# Shaping a nanobody against a BON domain-containing protein

The target is a BON domain-containing protein from the Sinorhizobium/Ensifer group.

Target sequence: MFGLTFASHTTSQRYDIVGVMAVTTAIAYCENLTEIDISVTHERGVIYLDGVVPSITAWEEAQKVANEVTGSPIRNRLRVAS

Starting nanobody, numbered sequentially along the chain: QVQLQESGGGTVQPGGSLKLSCSAAPEPDLYELLMGWFRQAPGQEREFVAGIVLKKGRTYYADSVKGRFTISRDNAMNAVYLQMNSVKAEDTAVYYCAALFSKNRESVADFEVYWGQGTQVTVSS

Computed backbone of the complex, before any changes:
């Protein structure tokens, strides 16, 4: 598990705001997810993922890459298309 | 170190338009991943407004600004713009340019975040 901080000098808002930026970027650079429309938002320190993904594998990959770039809790609300 | 320079803030009437600009001086050995805009109103937390990822130019918007604001990028000038249309009183805030750069071309996990000093936008009748 990585620590809750990255190379950032922002104060108490680091985990919320940097987390949204980092997760958005990680998803955008993940080849398995680049064609998928995933919404990344935050509220009270929690990162939310919303959208429709084509498979459980994509659902799991989104969770994985988000966890790799932020220590913020991730609420993965993606739906798997049948 | 990446230096971000914002401009374009000011006072605008409700329903009006304003365009913000942010440029980054080139830095060797740093690879841009994302540039974008955040804002902070008095007494509020700083919040994401819009972002544009260098890879494929994909754009992202907060729900509160979708359909009203447009982010764009000029690759030659290494600059991003925020076109703010149909502005509302709740858009009043200091707007911060932000950039996420990687020290490693092949990994997004080795990144740093750079912030501008902010530009005031005031929506006033």
């Amino acid at each position: 598990m990585f620590g809750l901080t990255f190379a950032s000098h922002t104060t108490s808002q680091r985990y919320d705001i940097v987390g949204v930026m980092a997760v958005t970027t990680a998803i955008a650079y993940c080849e398995n997810l680049t064609e998928i429309d995933i919404s990344v938002t935050h509220e009270r320190g929690v990162i939310y993922l919303d959208g429709v993904v084509p498979s459980i594998t994509a659902w799991e990959e989104a969770q994985k890459v988000a966890n790799e770039v932020t220590g913020s809790p991730i609420r993965n609300r993606l739906r798997v298309a049948s | 170190q990446v230096q971000l320079q914002e401009s374009g803030g000011g006072t605008v009437q409700p329903g009006g338009s304003l365009k913000l600009s942010c440029s980054a001086a080139p830095e060797p050995d740093l690879y841009e991943l994302l540039m974008g805009w955040f804002r902070q109103a008095p007494g509020q937390e700083r919040e994401f407004v819009a972002g544009i990822v260098l890879k494929k130019g994909r754009t992202y918007y907060a729900d509160s600004v979708k359909g009203r604001f447009t982010i764009s990028r000029d690759n030659a000038m290494n600059a991003v713009y925020l076109q703010m249309n149909s502005v509302k009183a709740e858009d009043t805030a200091v707007y911060y340019c932000a950039a996420l750069f990687s020290k490693n071309r092949e990994s997004v996990a080795d990144f740093e975040v750079y912030w501008g000093q902010g530009t005031q936008v005031t929506v006033s009748s």

All structures and binding outcomes here are computed predictions, not measurements.

## The binder's loops and the target helix

Problem: What does step 1 do with isoleucine in place of Leu34 in the binder's CDR1 and tyrosine in place of Phe111 in CDR3?

Solution: Predicted affinity increases, and this design becomes the reference, the best so far, on which new mutations are made. Ile34 keeps leucine's packing against target Met21 and Thr24. Tyr111 stays on target Ala22 and trades contact with Val18 for a hydrogen bond to the Val69 backbone. Its hydroxyl may explain the gain, though neither mutation is tested alone.

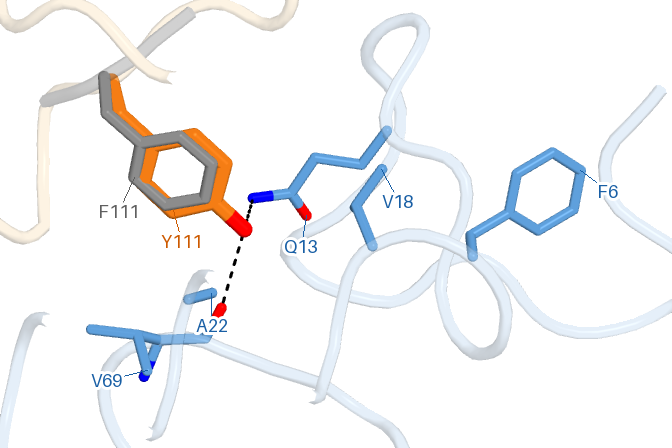
Tyrosine (orange) in place of Phe111 (gray), with target Val18, Ala22 and Val69 (blue). The close-ups each come from a single predicted structure, whose polar contacts are dashed; the discussion ignores those that don't recur across predictions.

Problem: How does step 2 fare with leucine in place of Arg58 in CDR2 and phenylalanine in place of Tyr111?

Solution: It is predicted to bind more weakly. Arg58 hydrogen-bonds to the backbone of target Thr34 and Ile36 and forms a salt bridge with Asp37, whereas leucine finds no lasting partner. In a shifted pose, Phe111 touches target Tyr15 and Ala22 but lacks the bond to Val69. Either polar loss could matter.

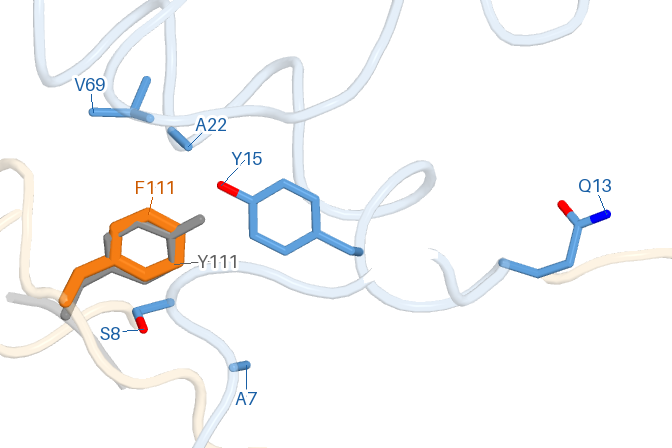
Phenylalanine in place of Tyr111, with target Tyr15, Ala22 and Val69.

Problem: What comes of step 3, with threonine in place of Ala98 and isoleucine in place of Val108, both in CDR3?

Solution: The pair is computed to be unfavorable. Ala98 grazes target Met21, while Thr98 makes no consistent contact. Ile108 keeps target Thr25, Ala26 and Tyr29 and adds Val69, but the binder sits differently, perhaps to accommodate the extra bulk.

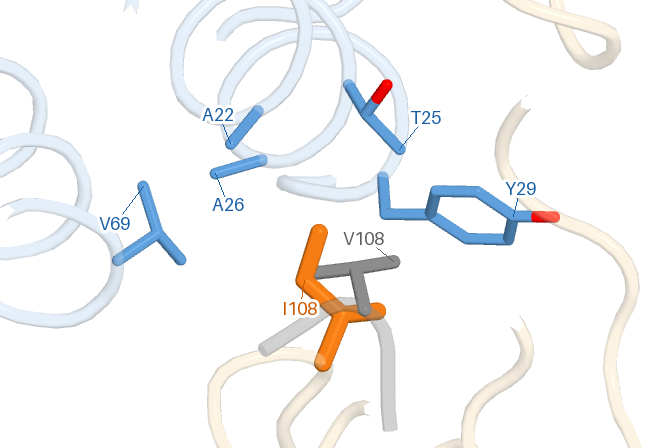
Isoleucine in place of Val108, with target Thr25, Ala26, Tyr29 and Val69.

## Around binder Leu33 and Leu100

Problem: What happens in step 4, with glutamate in place of Leu33 in CDR1 and lysine in place of Leu100 in CDR3?

Solution: Predicted affinity decreases sharply, and no reliable pose emerges. In the reference, binder Leu33 rests on target Thr25 and Tyr29, and Leu100 on target Met21 and Ala22. Burying charges against this largely nonpolar surface is probably costly.

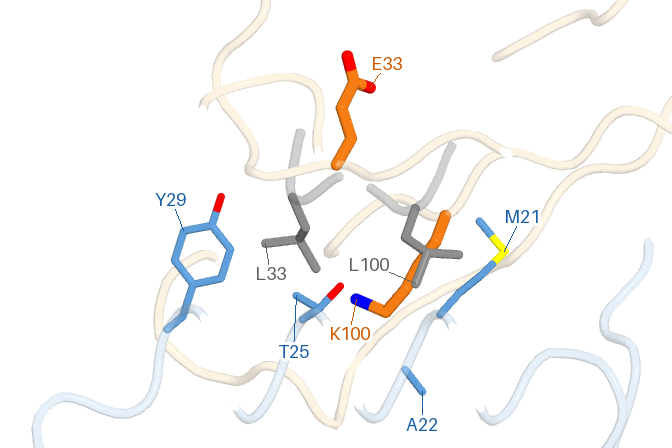
Lysine in place of Leu100 and glutamate in place of Leu33, with target Met21 and Tyr29.

Problem: What about step 5, with isoleucine in place of Leu33 and phenylalanine in place of Lys55 in CDR2?

Solution: The design is predicted to bind far more weakly. Both original residues lean on target Tyr29. The replacements are hydrophobic, so shape may be the trouble, but their placement is too uncertain to tell.

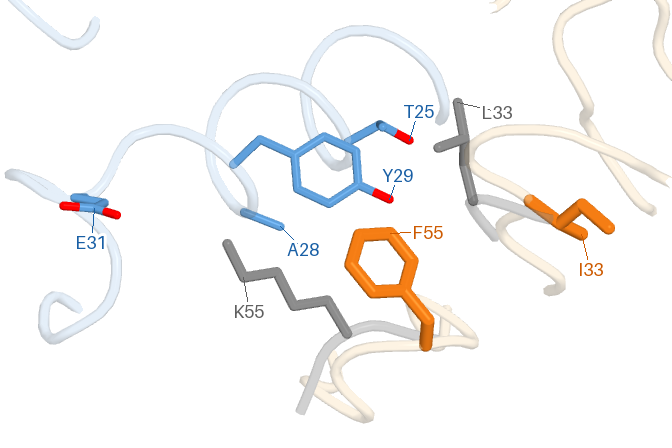
Phenylalanine in place of Lys55 and isoleucine in place of Leu33, with target Thr25 and Tyr29.

Problem: How does step 6 turn out, with aspartate in place of Glu32 in CDR1 and phenylalanine in place of Leu100?

Solution: It is computed to be strongly unfavorable, leaving the pose unresolved. Glu32 only brushes target Tyr29, while Leu100 fits against target Met21 and Ala22. A rigid ring might crowd that spot, although aspartate could also contribute.

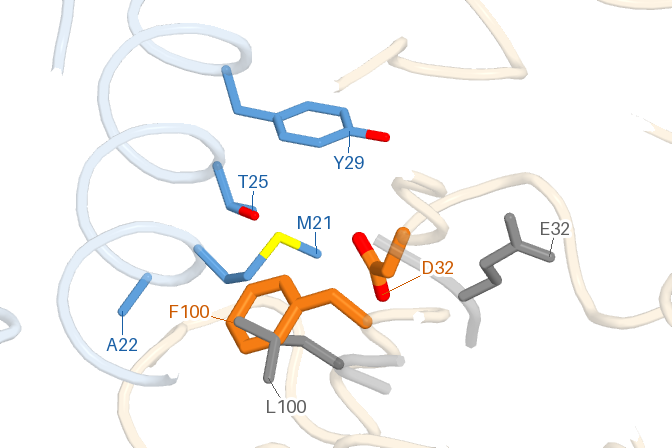
Phenylalanine in place of Leu100 and aspartate in place of Glu32, with target Met21, Ala22 and Tyr29.

Problem: Step 7 puts arginine in place of Lys55 and isoleucine in place of Leu100. What follows?

Solution: A large decrease in predicted affinity. Charge is preserved beside target Tyr29, as is hydrophobicity beside Met21 and Ala22, yet the binder cannot be placed reliably. The contacts do not explain so large a loss.

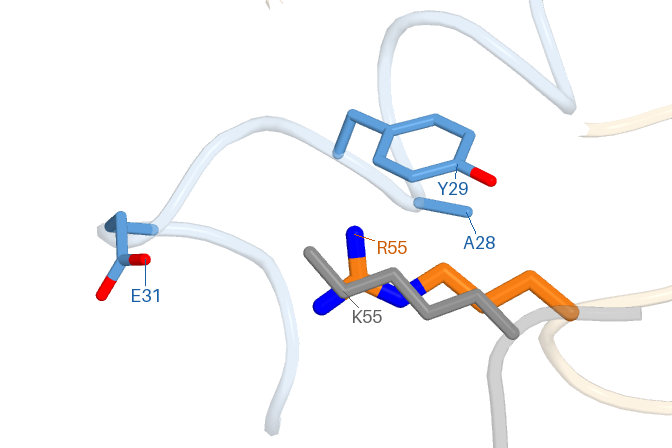
Arginine in place of Lys55, with target Ala28, Tyr29 and Glu31.

## The acidic residues of CDR3

Problem: What does asparagine in place of Asp110 do in step 8?

Solution: Predicted affinity decreases steeply, and the pose becomes uncertain. Asp110 has no persistent target contact, so the interface offers no explanation. It might help hold the loop in shape.

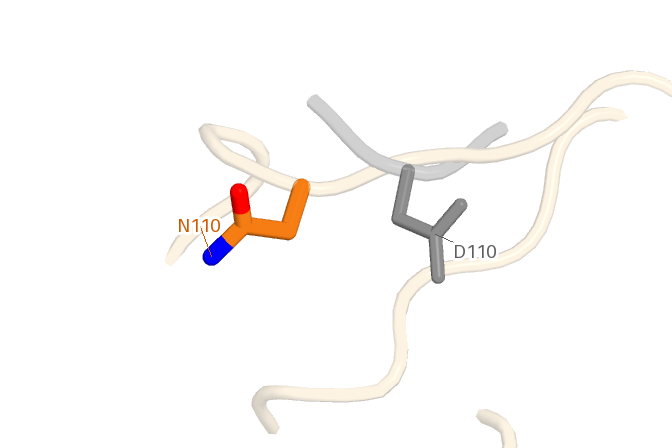
Asparagine in place of Asp110, with no target residue near enough to draw.

Problem: And lysine in place of Glu106, in step 9?

Solution: The charge reversal is computed to be highly unfavorable. Glu106 also lacks a regular target partner, and the variant has no dependable pose. Both steps remove negative charge from CDR3, suggesting an indirect role for it.

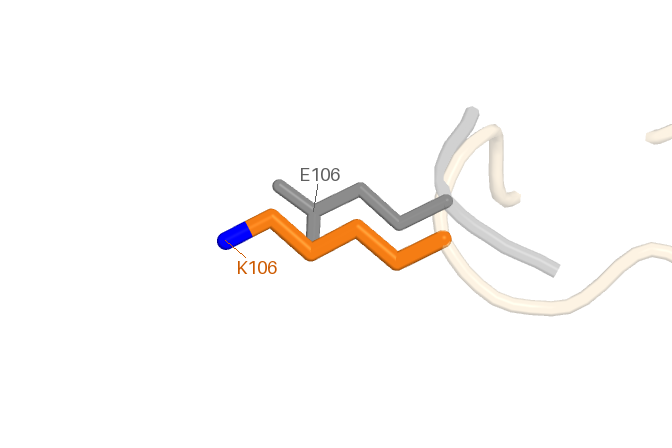
Lysine in place of Glu106, overlaid on the reference pose, with no target residue near enough to draw.

## Binder positions 60 and 111 and the surrounding loops

Problem: Where does step 10 lead, with alanine in place of Leu33 and glycine in place of Tyr111?

Solution: Predicted affinity decreases greatly, with no clear binding geometry. The mutations trim the side chain covering target Thr25 and Tyr29 and delete the one reaching Ala22 and Val69. Lost packing and a floppier CDR3 are both plausible causes.

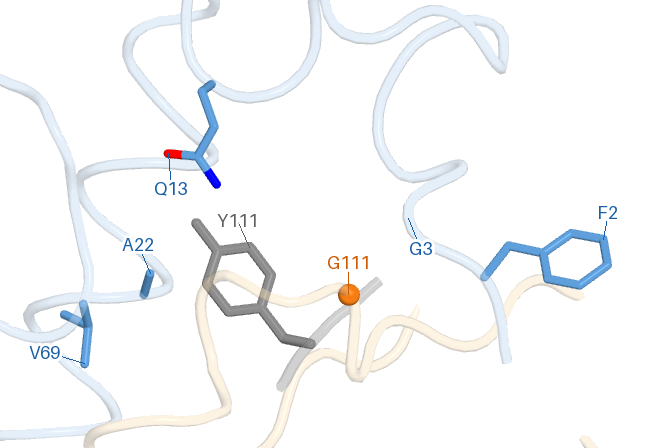
Glycine in place of Tyr111, with target Ala22 and Val69.

Problem: Step 11 tries glycine in place of Tyr60 in CDR2 and leucine in place of Val108. What is the effect?

Solution: The binder is predicted to bind much more weakly, and its position is unsettled. Glycine removes the ring lying on target Thr24, while leucine may overfill valine's site on target Thr25, Ala26 and Tyr29.

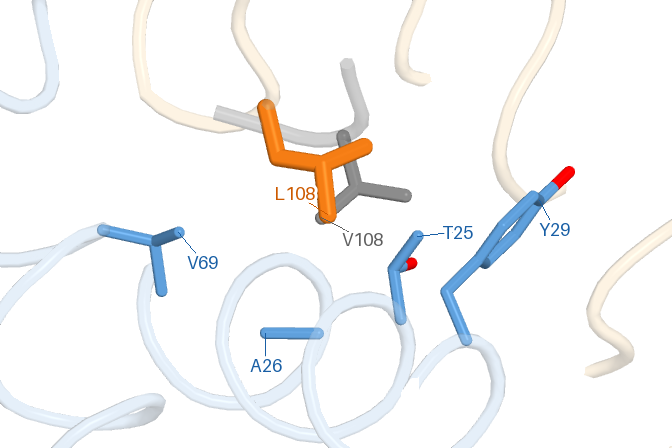
Leucine in place of Val108, with target Thr25, Ala26 and Tyr29.

Problem: What of step 12, with arginine in place of Tyr60 and asparagine in place of Leu100?

Solution: This pair is computed to be very unfavorable and yields no trustworthy pose. It puts a charge where tyrosine meets target Thr24, and an amide where leucine covers Met21 and Ala22. Both sites may prefer less polar partners.

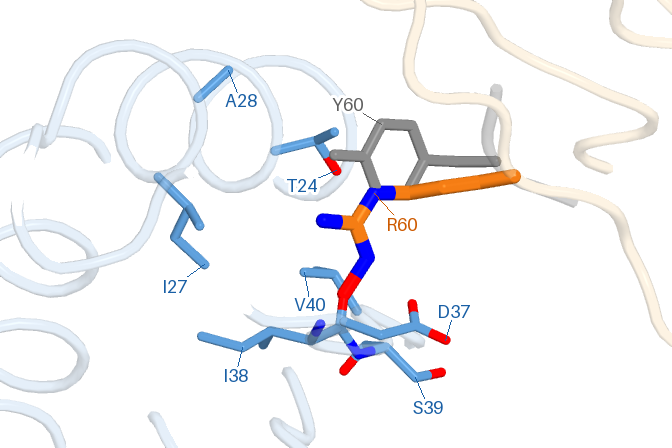
Arginine in place of Tyr60, with target Thr24, Asp37 and Val40.

Problem: How does step 13 compare, with isoleucine in place of both Leu100 and Tyr111?

Solution: Predicted affinity decreases. The pose shifts, with Ile100 still on target Met21 and Ala22. Ile111 only skims target Ala22 and loses the hydrogen bond to Val69, making it the likelier cause.

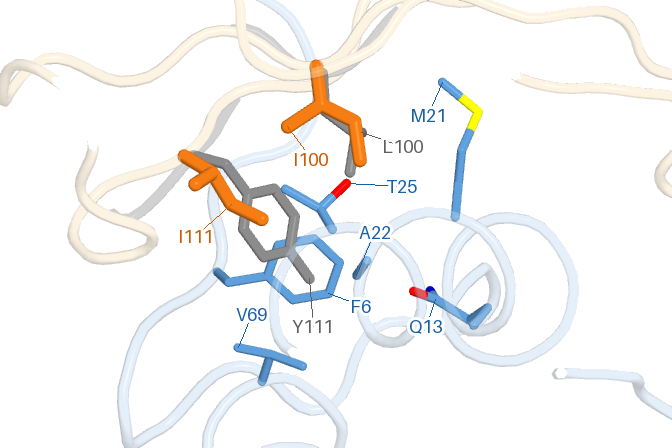
Isoleucine in place of Leu100 and Tyr111, with target Met21, Ala22 and Val69.

Problem: What results in step 14 from lysine in place of Arg58 and isoleucine in place of Leu100?

Solution: The variant is predicted to bind more weakly, in a different pose. Lys58 lies against target Thr24 without arginine's hydrogen bonds or salt bridge, and Ile100 leaves target Met21 and Ala22 for a faint touch on Val18. Positive charge alone may not replace arginine's branched set of hydrogen-bond donors.

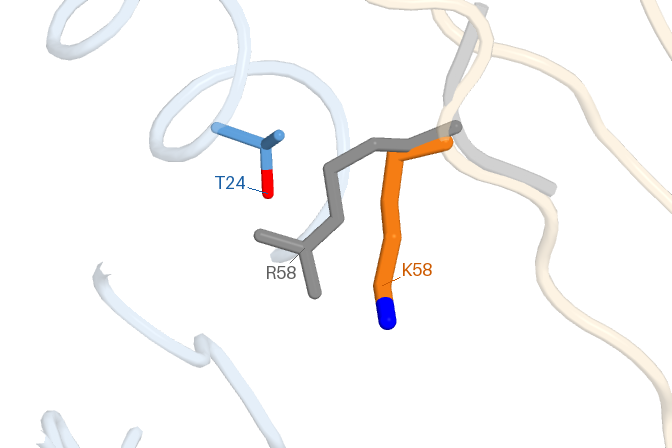
Lysine in place of Arg58, with target Thr24 and the old binder overlaid on the new pose.

Problem: What does step 15 bring, with glycine in place of Arg58 and glutamate in place of Tyr111?

Solution: Predicted affinity decreases severely, and the modelled complex is unreliable. The side chains that bond to the target backbone at Thr34, Ile36 and Val69 are both gone, probably removing anchors.

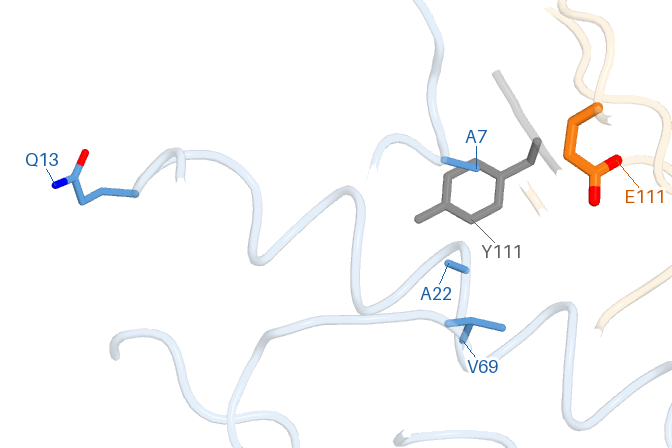
Glutamate in place of Tyr111, with target Ala22 and Val69.

## CDR2 and the surroundings of target Tyr29

Problem: What does arginine in place of Lys55 do alone, in step 16?

Solution: Predicted affinity is essentially unchanged, so the step 1 design remains the reference. Arg55 keeps the packing on target Tyr29, adding a backbone hydrogen bond to it and a salt bridge with target Glu31. Competition from water may cancel their value. This also suggests that step 7's loss involves Ile100, alone or in combination.

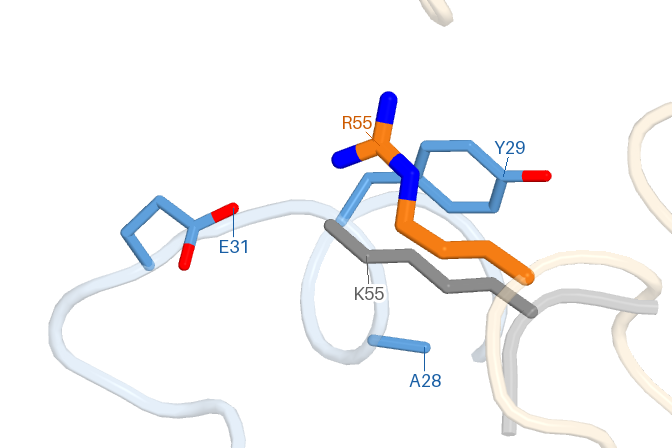
Arginine in place of Lys55, with target Ala28, Tyr29 and Glu31.

Problem: Step 17 combines arginine in place of Lys55 with valine in place of Tyr60. How does it fare?

Solution: It is predicted to bind far more tightly and becomes the reference. Where tyrosine meets only target Thr24, Val60 also reaches Val20 and Val40. The pose shifts: binder Phe38 gains target Val18, and binder Val53 and Arg58 gain target Thr24. Arg58 loses its salt bridge to target Asp37, and Arg55 now only grazes target Tyr29.

Since Arg55 alone is neutral, valine probably drives the gain. A compact hydrophobic side chain may let the binder settle closer while supplying packing that glycine cannot.

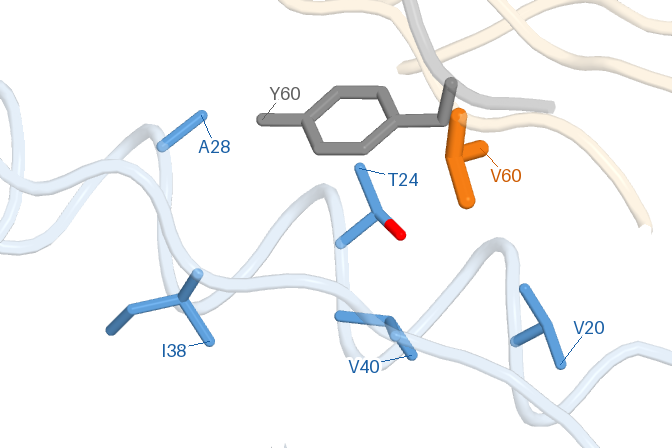
Valine in place of Tyr60, with target Val20, Thr24 and Val40.

Problem: What happens in step 18, with tyrosine in place of Arg58 and serine in place of Tyr111?

Solution: The mutations are computed to be strongly unfavorable, with no convincing pose. In the reference, Arg58 lies along target Thr24 and Ala28 and bonds to the backbone of target Leu33, Thr34 and Ile36. Tyrosine is unlikely to reproduce that network, and serine is probably too short to reach target Val69.

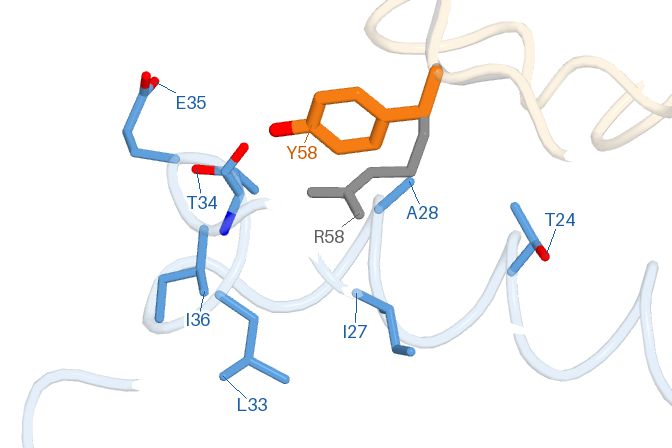
Tyrosine in place of Arg58, overlaid on the reference pose, with target Leu33, Thr34 and Ile36.

Problem: What is the effect of glycine in place of Glu32 in CDR1, in step 19?

Solution: Predicted affinity increases, and the mutation is kept. Position 32 hardly contacts target Tyr29 before or after, though binder Ala98 now packs against target Met21. Local contacts do not explain the gain; added flexibility or the lost charge might.

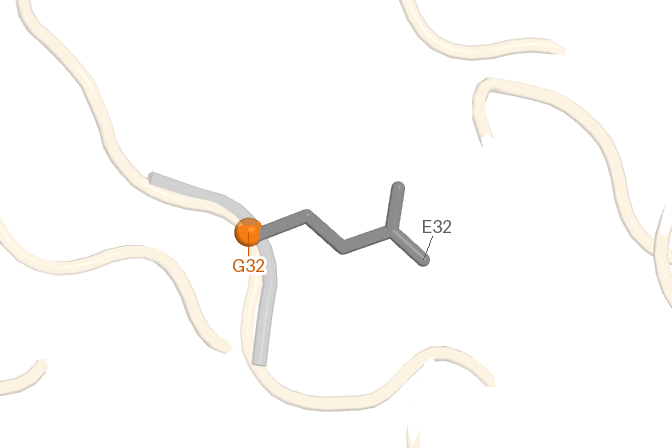
Glycine in place of Glu32, with no target residue near enough to draw.

## The whole interface

The step 19 design is the best overall, predicted to bind far more tightly than the start, with a confidently modelled interface. It carries Gly32, Ile34, Arg55, Val60 and Tyr111.

Final sequence: QVQLQESGGGTVQPGGSLKLSCSAAPEPDLYGLIMGWFRQAPGQEREFVAGIVLRKGRTVYADSVKGRFTISRDNAMNAVYLQMNSVKAEDTAVYYCAALFSKNRESVADYEVYWGQGTQVTVSS

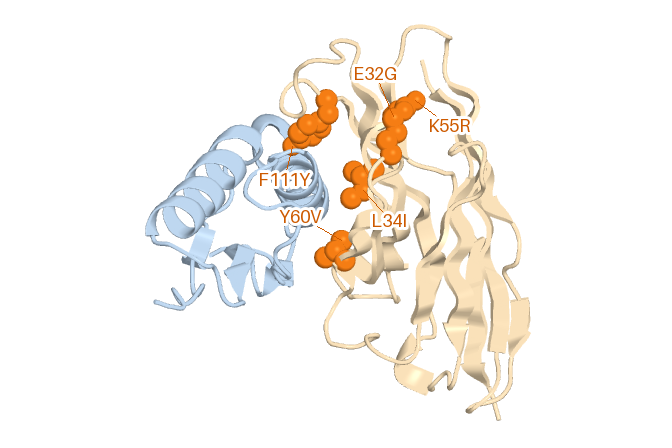
The final complex, with the target pale blue, the binder pale orange and mutated side chains as orange spheres.

The predictions favor a close hydrophobic fit along the target helix from Ile17 to Tyr29. Binder Ile34, Phe38, Phe48, Ala98 and Leu100 surround target Met21, while binder Leu33, Val53 and Val108 cover the stretch from target Thr24 to Tyr29. Position 60 does best with compact valine against target Val20, Thr24 and Val40.

Around that core, they favor side chains that hydrogen-bond to the target backbone: arginine at binder position 58 and tyrosine at 111. Position 55 accepts lysine or arginine, and glycine suits 32.

They disfavor charged or polar residues in the core, extra bulk at 108, and removing the negative charge of binder Glu106 or Asp110. Every replacement of binder Leu33, Arg58, Leu100 or Val108 comes with lower predicted affinity, though always alongside another mutation, so those individual preferences remain inferences.